# Side-chain replacements in a minibinder for a YokE-like PH domain

The target was a YokE-like PH domain-containing protein from Clostridium.

Target sequence: MASIKKLINLVKDNFEEGEEILSYVDGAFQATVRNKSTLRSGILVATNRKVRFCGKRLFFIYDDVIEYCDIYKVEITKEKFGDTIFIDGKKKSYFMKFVISKDVKKFLDTLQHFKGKRL

Starting binder sequence: QKELSEEIKEDLQFDAKILIRAVKKFIEEDKPKNPEYTDELHEEFKKFLDSLAEDVPEAGGGADAKEAYAFLKKQINKALREAKKKQ

Computed backbone of the complex, before any changes:
């Protein structure tokens, strides 16, 4: 899809040398910041280095980085609006909501494999 | 004038896609007798819709946030109406 393809290209702009996409999902991403949270559509990408979020709304690009070594816990809840992925991290907690993807299992397995590791 | 409104709609197509498929998933799973925009749906999508107030005003002045909100809610309601017709 053109929109996902565009977001993949945008997230790759920030890649380190040798960084590769292993799995991704699209949905609505939330990070808890300053006791306030926003929910932005985009892609959540697991690479061989870290987890990256990339979204675009109007003229702004929204990106975030979650280091694998900072991840304590990853859970998926099946909801009637789609899957919700919860990432409990050292500095903050993250949600990816409204996930409807056949790749969600692969994405979870990737994060479970790398969580807690310093890459 | 209308160009800004059309730009908002084009930029929000990904947001609309995510919301529309969530509504369709809900309809497939919950199978409501009368698909309507209920308080339950509002509470589920509230953070998504409210986030426009934080993201949009700087891009196009306050009116653009209202247009973006209206556009996304219109897409949700359209998906609900289409589901109602198929029942």
């Amino acid at each position: 899809m053109a929109s996902i393809k565009k977001l993949i290209n945008l997230v790759k702009d920030n890649f380190e040398e040798g960084e590769e996409i292993l799995s991704y999902v699209d949905g609505a991403f939330q990070a808890t910041v300053r006791n306030k949270s926003t929910l932005r559509s985009g892609i959540l990408v697991a690479t061989n280095r870290k987890v990256r979020f990339c979204g675009k709304r109007l003229f702004f690009i929204y990106d975030d980085v979650i280091e694998y070594c900072d991840i304590y816990k990853v859970e998926i809840t099946k909801e009637k609006f789609g899957d919700t992925i919860f990432i409990d991290g050292k500095k903050k907690s993250y949600f990816m909501k409204f996930v409807i993807s056949k790749d969600v299992k692969k994405f979870l397995d990737t994060l479970q494999h790398f969580k807690g590791k310093r890459l | 004038q209308k160009e800004l409104s059309e730009e908002i709609k084009e930029d929000l197509q990904f947001d609309a896609k995510i919301l529309i498929r969530a509504v369709k998933k809900f309809i497939e799973e919950d199978k409501p007798k009368n698909p309507e925009y209920t308080d339950e749906l509002h509470e589920e999508f509230k953070k998504f819709l409210d986030s426009l107030a934080e993201d949009v005003p700087e891009a196009g002045g306050g009116a653009d946030a209202k247009e973006a909100y209206a556009f996304l809610k219109k897409q949700i309601n359209k998906a609900l109406r289409e589901a109602k017709k198929k029942q």

All structures and binding effects described here were computed predictions, not laboratory measurements.

## 1. E7Q

The binder replacement E7Q was predicted to be harmless, ranking about level with the starting design. Glu7, in helix 1, only grazed the target's Phe59, whereas the neutral Gln7 rested against it. Elsewhere, binder Glu54 lost contact with target Thr38. With no net gain, the starting design remained the parent, the best design so far and the basis for the next variant.

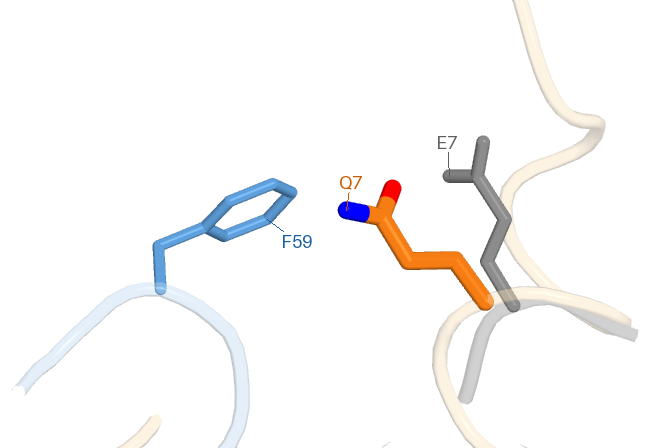
E7Q beside target Phe59, with the old side chain gray, the new one orange and the target blue. Only one of the repeated predictions is pictured each time, with dashes for its possible hydrogen bonds; some don't hold up in repeat predictions, and the text doesn't count them.

## 2. D30E, L41V, F45A and F48A

Together, D30E, L41V, F45A and F48A ranked far worse and were discarded. The variant could not be placed reliably on the target. In the parent, Asp30 paired with target Lys80, Leu41 touched target Phe81, Phe45 met target Phe81 and Phe98, and Phe48 covered target Ala28, Leu39 and Ser41. Removing so much hydrophobic bulk probably undermined the interface, although no single replacement could be blamed.

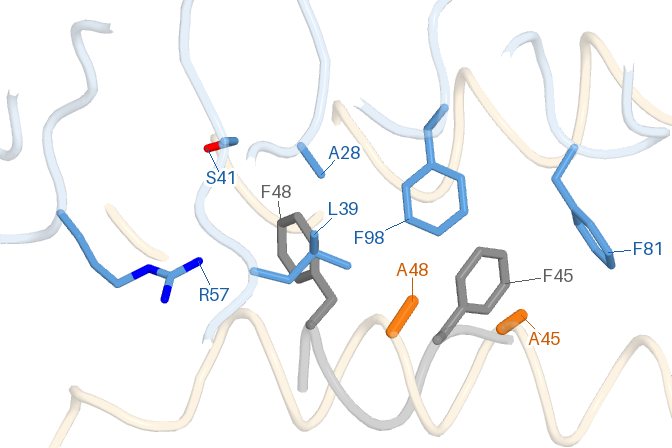
F48A and F45A, laid onto the parent's pose, near target Ala28, Leu39, Phe81 and Phe98.

## 3. K47L

K47L was predicted to be helpful, and this variant became the parent. Lys47, in helix 2, had touched target Leu39; Leu47 also reached target Gln30, Ser37 and Thr38. A branched, nonpolar side chain probably fitted this strand surface better than a flexible, charged one. The gain came despite losses elsewhere, including a hydrogen bond from binder Ser51 to target Arg57.

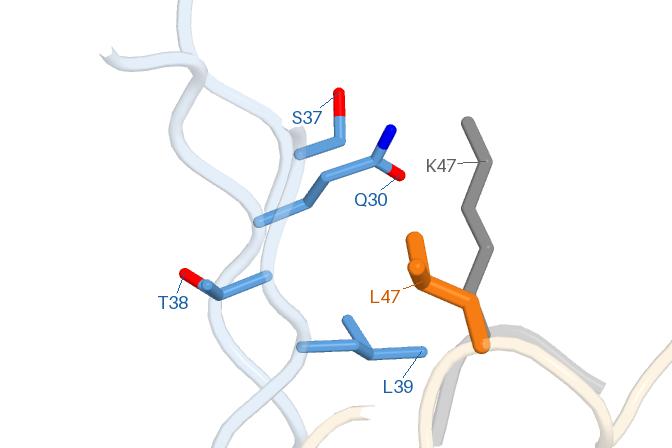
K47L beside target Gln30, Ser37, Thr38 and Leu39.

## 4. K17D, A22G, S51T and L52A

The variant with K17D, A22G, S51T and L52A ranked better, and all four replacements were carried forward. Binder Thr51 kept serine's hydrogen bond to the backbone of target Leu39 and, with an extra methyl group, extended its packing from target Thr38 to Leu39 and Arg40. Binder Ala52 only brushed target Arg57, which leucine had contacted, while binder Asp11 gained a salt bridge and a backbone hydrogen bond to that arginine. The smaller alanine may have made room for this pairing.

Binder position 17 exchanged a salt bridge with target Asp26 for contact with target Met1, and position 22 lost its packing against target Phe98. The individual contributions could not be separated.

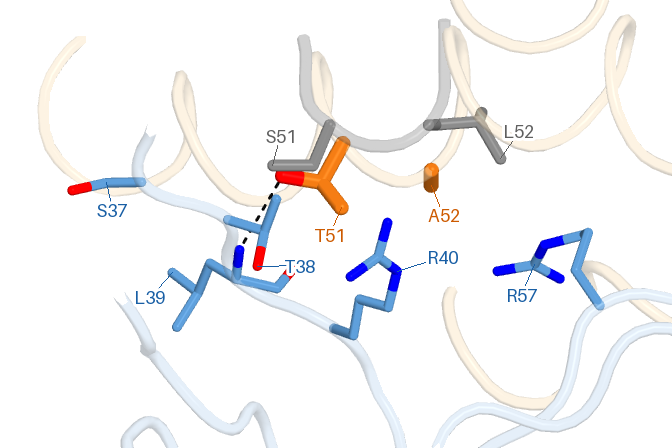
S51T and L52A near target Thr38, Leu39, Arg40 and Arg57.

## 5. F48L

F48L ranked far worse than the new parent and was dropped. The binder's Phe48 had spanned target Ala28, Leu39, Ser41 and Phe98, of which leucine reached only Leu39. Binder Asp11 also lost its backbone hydrogen bond to target Arg57. Hydrophobicity alone was apparently insufficient at a site suited to a broad, flat ring.

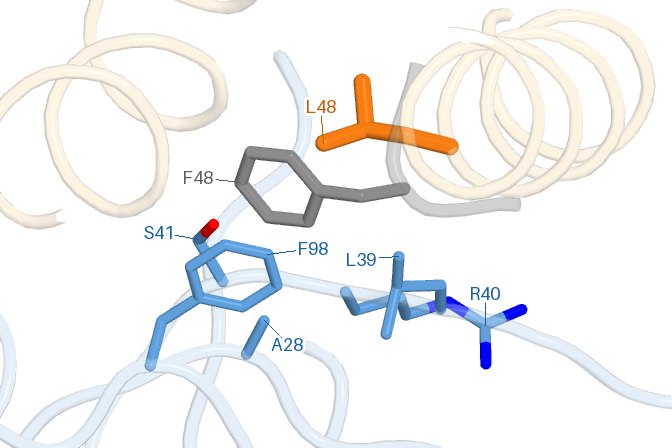
F48L among target Ala28, Leu39, Ser41 and Phe98.

## 6. F14M

The prediction for F14M was that it would be harmless, with no gain to change the parent. Binder Met14 retained phenylalanine's contacts with target Ser3, Leu7, Ser41 and Gly42, losing only Ile4. A flexible hydrophobic chain seemed an adequate substitute for this ring.

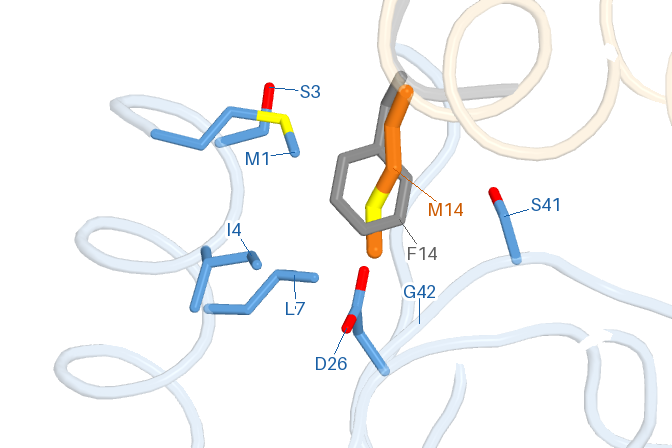
F14M near target Ser3, Ile4, Leu7, Ser41 and Gly42.

## 7. F45W, L47I, F48Y and D55P

Combining F45W, L47I, F48Y and D55P was predicted to be very harmful, so the parent stood. Binder Trp45 and Tyr48 kept most of the old rings' contacts, but Ile47 and Pro55 made no lasting contact. The salt bridges from binder Asp55 to target Arg40 and from binder Asp11 to target Arg57 disappeared. Proline, which lacks a backbone amide hydrogen, may also have disturbed helix 2.

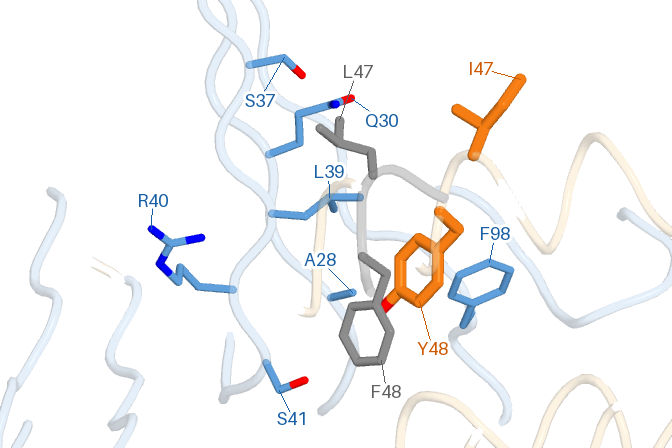
F48Y and L47I near target Ala28, Gln30, Ser37, Leu39 and Phe98.

## 8. F14L

With F14L, the ranking hardly moved, and the parent kept Phe14. Leucine touched target Ile4 and Ser41 but no longer Ser3, Leu7 or Gly42. Alongside F14M, this suggested that an extensively packed side chain can still be replaceable.

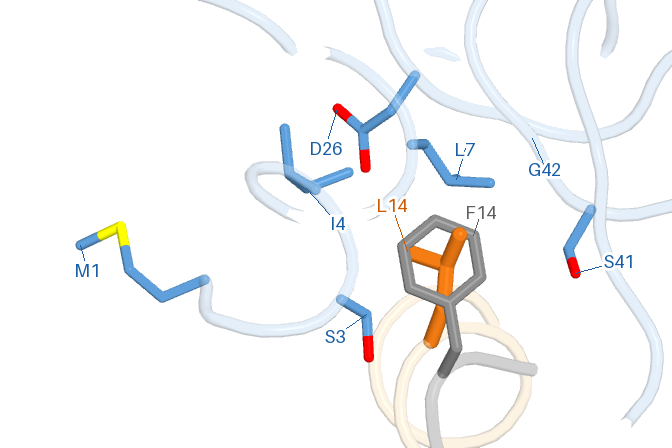
F14L near target Ser3, Ile4, Leu7 and Ser41.

## 9. L12I

L12I ranked far worse and was rejected. Binder Leu12 had only skimmed target Arg57, and Ile12 made no persistent contact, so direct packing explained little. However, neighboring binder Asp11 lost its salt bridge and backbone hydrogen bond to that arginine. Isoleucine branches close to the backbone and may have altered how helix 1 sat.

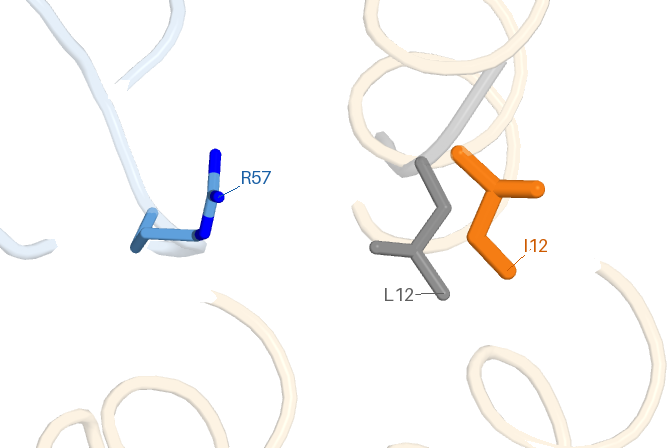
L12I beside target Arg57.

## 10. D17E

D17E was predicted to be harmless but offered no advantage and was not kept. Both acidic side chains lay against target Met1, and the extra methylene group appeared to matter little.

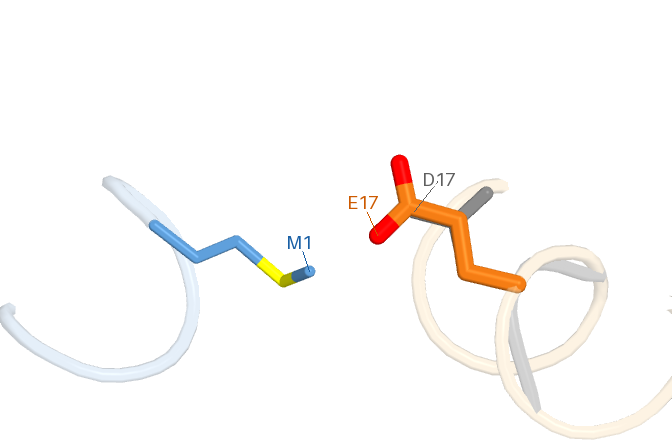
D17E beside target Met1.

## 11. E7R, D15E, L47M and E54Q

The set E7R, D15E, L47M and E54Q ranked far worse and was set aside. No dependable binding arrangement emerged, leaving the new contacts unknown. In the parent, Glu7 touched target Leu58, Asp15 bonded to target Ser41 and Arg57, Leu47 covered the strand surface around target Leu39, and Glu54 paired with target Lys36. Lengthening binder Asp15 might have upset a precise polar geometry, but any of the replacements could have contributed.

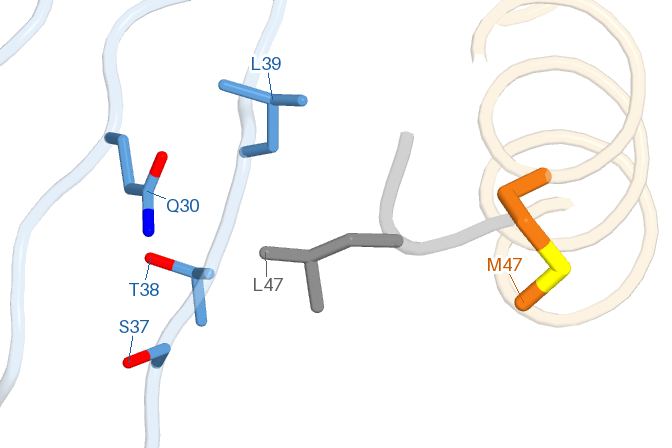
L47M, laid onto the parent's pose, beside target Gln30, Ser37, Thr38 and Leu39.

## 12. A59S

A59S ranked about the same as the parent, which was retained. Binder Ala59 had nestled against target Arg57, Leu58 and Phe60, while the more polar serine held no stable contact. Binder Pro57 took up packing against target Leu58 and Phe60, possibly compensating.

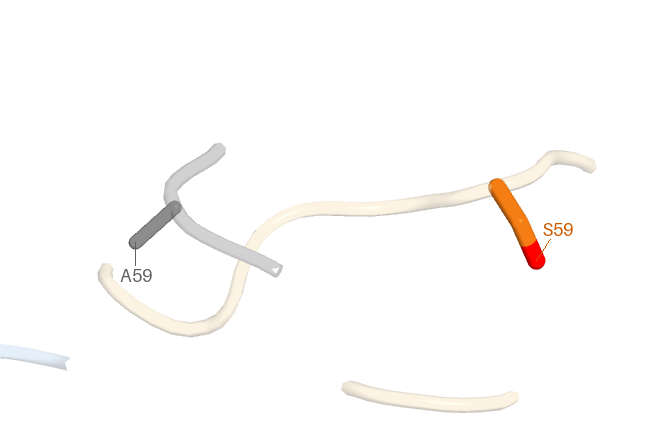
A59S, with the parent laid onto the new pose and no target residue close enough to draw.

## 13. K25Q

K25Q appeared harmless in the prediction and left the parent in place. Binder Gln25 kept contact with target Ile100 but lacked lysine's contact with target Gly82 and hydrogen bond to the backbone of target Glu79. These interactions were perhaps minor, or were offset by a new contact between binder Leu19 and target Phe98.

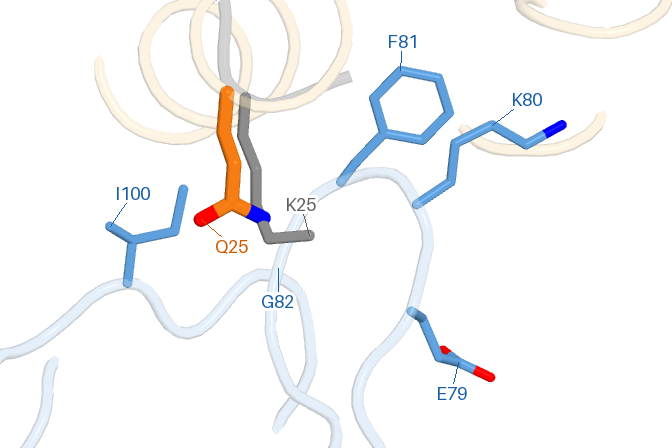
K25Q near target Glu79, Gly82 and Ile100.

## 14. I8M

The I8M variant ranked roughly level and was not adopted. Binder Ile8 had touched target Leu58, and the longer methionine also reached target Arg57. Meanwhile, binder Asp11 lost its backbone hydrogen bond to that arginine and binder Ala59 left target Leu58, so gains and losses may have cancelled.

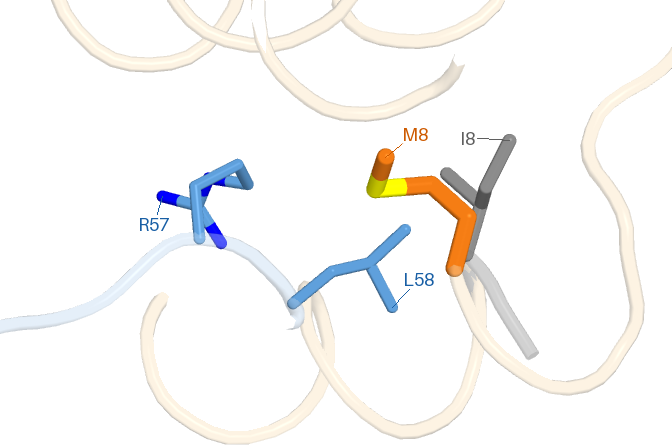
I8M beside target Arg57 and Leu58.

## 15. D15Q, F45N, F48Y and G60D

Taken together, D15Q, F45N, F48Y and G60D were predicted to be strongly harmful, and none was kept. The binder shifted on the target. Its Gln15 merely touched target Ser41 and Arg57, where aspartate had formed a hydrogen bond and a salt bridge. Binder Asn45 lost hold of target Phe81 and Phe98, and Tyr48 retained only target Leu39. Binder loop position 60 made no consistent contact before or after. Both polar and hydrophobic anchoring had probably weakened.

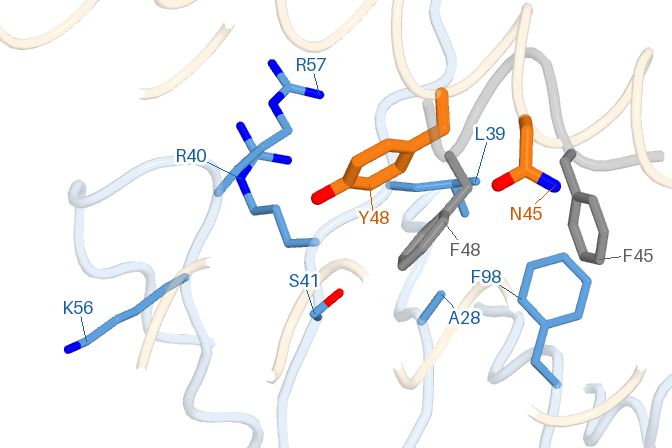
F48Y and F45N with target Ala28, Leu39, Ser41, Arg57 and Phe98.

## 16. F45L

On its own, F45L ranked far worse, and the parent kept Phe45. The ring had lain against target Phe81 and Phe98, whereas leucine engaged neither reliably. This aromatic patch seemed to need a partner with a ring's reach and shape, consistent with the poor rankings of variants containing F45A or F45N.

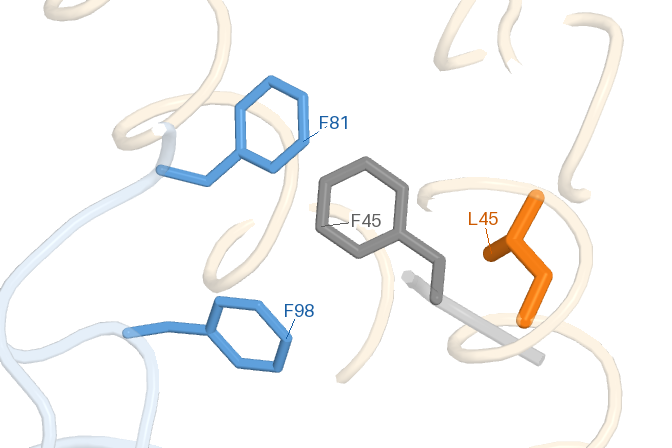
F45L beside target Phe81 and Phe98.

## 17. L41F, L47V, V56Y and A59R

The combination L41F, L47V, V56Y and A59R ranked worse and did not displace the parent. Binder Phe41 still met target Phe81, and Tyr56 added contact with target Leu58. However, the shorter binder Val47 missed target Gln30 and Ser37, and Arg59 lost alanine's contacts, perhaps through repulsion by target Arg57. That target arginine also switched its salt bridge from binder Asp11 to Asp55. The cause could not be narrowed to one replacement.

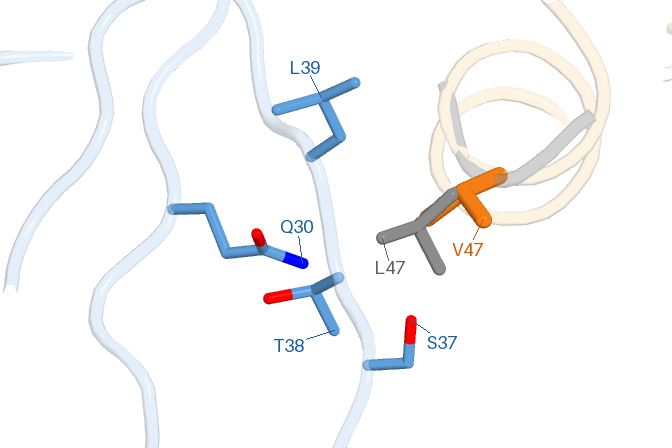
L47V beside target Gln30, Ser37, Thr38 and Leu39.

## The resulting design and the target's preferences

The best design was variant 4, carrying K17D, A22G, K47L, S51T and L52A. It ranked far better than the starting binder, and its interface was predicted with confidence.

Final binder sequence: QKELSEEIKEDLQFDADILIRGVKKFIEEDKPKNPEYTDELHEEFKLFLDTAAEDVPEAGGGADAKEAYAFLKKQINKALREAKKKQ

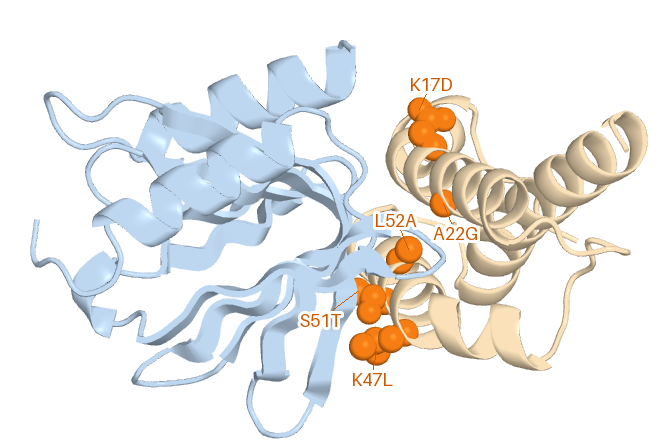
The final complex, with the target pale blue, the binder pale orange and side chains differing from the start as orange spheres.

The predictions favored phenylalanine at binder positions 45 and 48, the first against target Phe81 and Phe98 and the second across target Ala28, Leu39, Ser41 and Phe98. They preferred leucine to lysine at position 47, facing the strand surface around target Thr38. Threonine at 51 and alanine at 52 were supported only as part of a group.

Beside this hydrophobic core, the favored binder directed Asp11 and Asp15 toward target Arg57 and Asp55 toward target Arg40, although none of these acids was tested alone. Binder position 14 accepted other sizable hydrophobic side chains, and positions 7, 8, 17, 25 and 59 tolerated the single replacements tried.

The predictions argued most directly against leucine at binder position 45 or 48 and isoleucine at 12, however conservative those replacements looked. Tyrosine at 48, proline at 55 and replacements of Asp15 also merited caution, though they appeared only in poorly ranked combinations.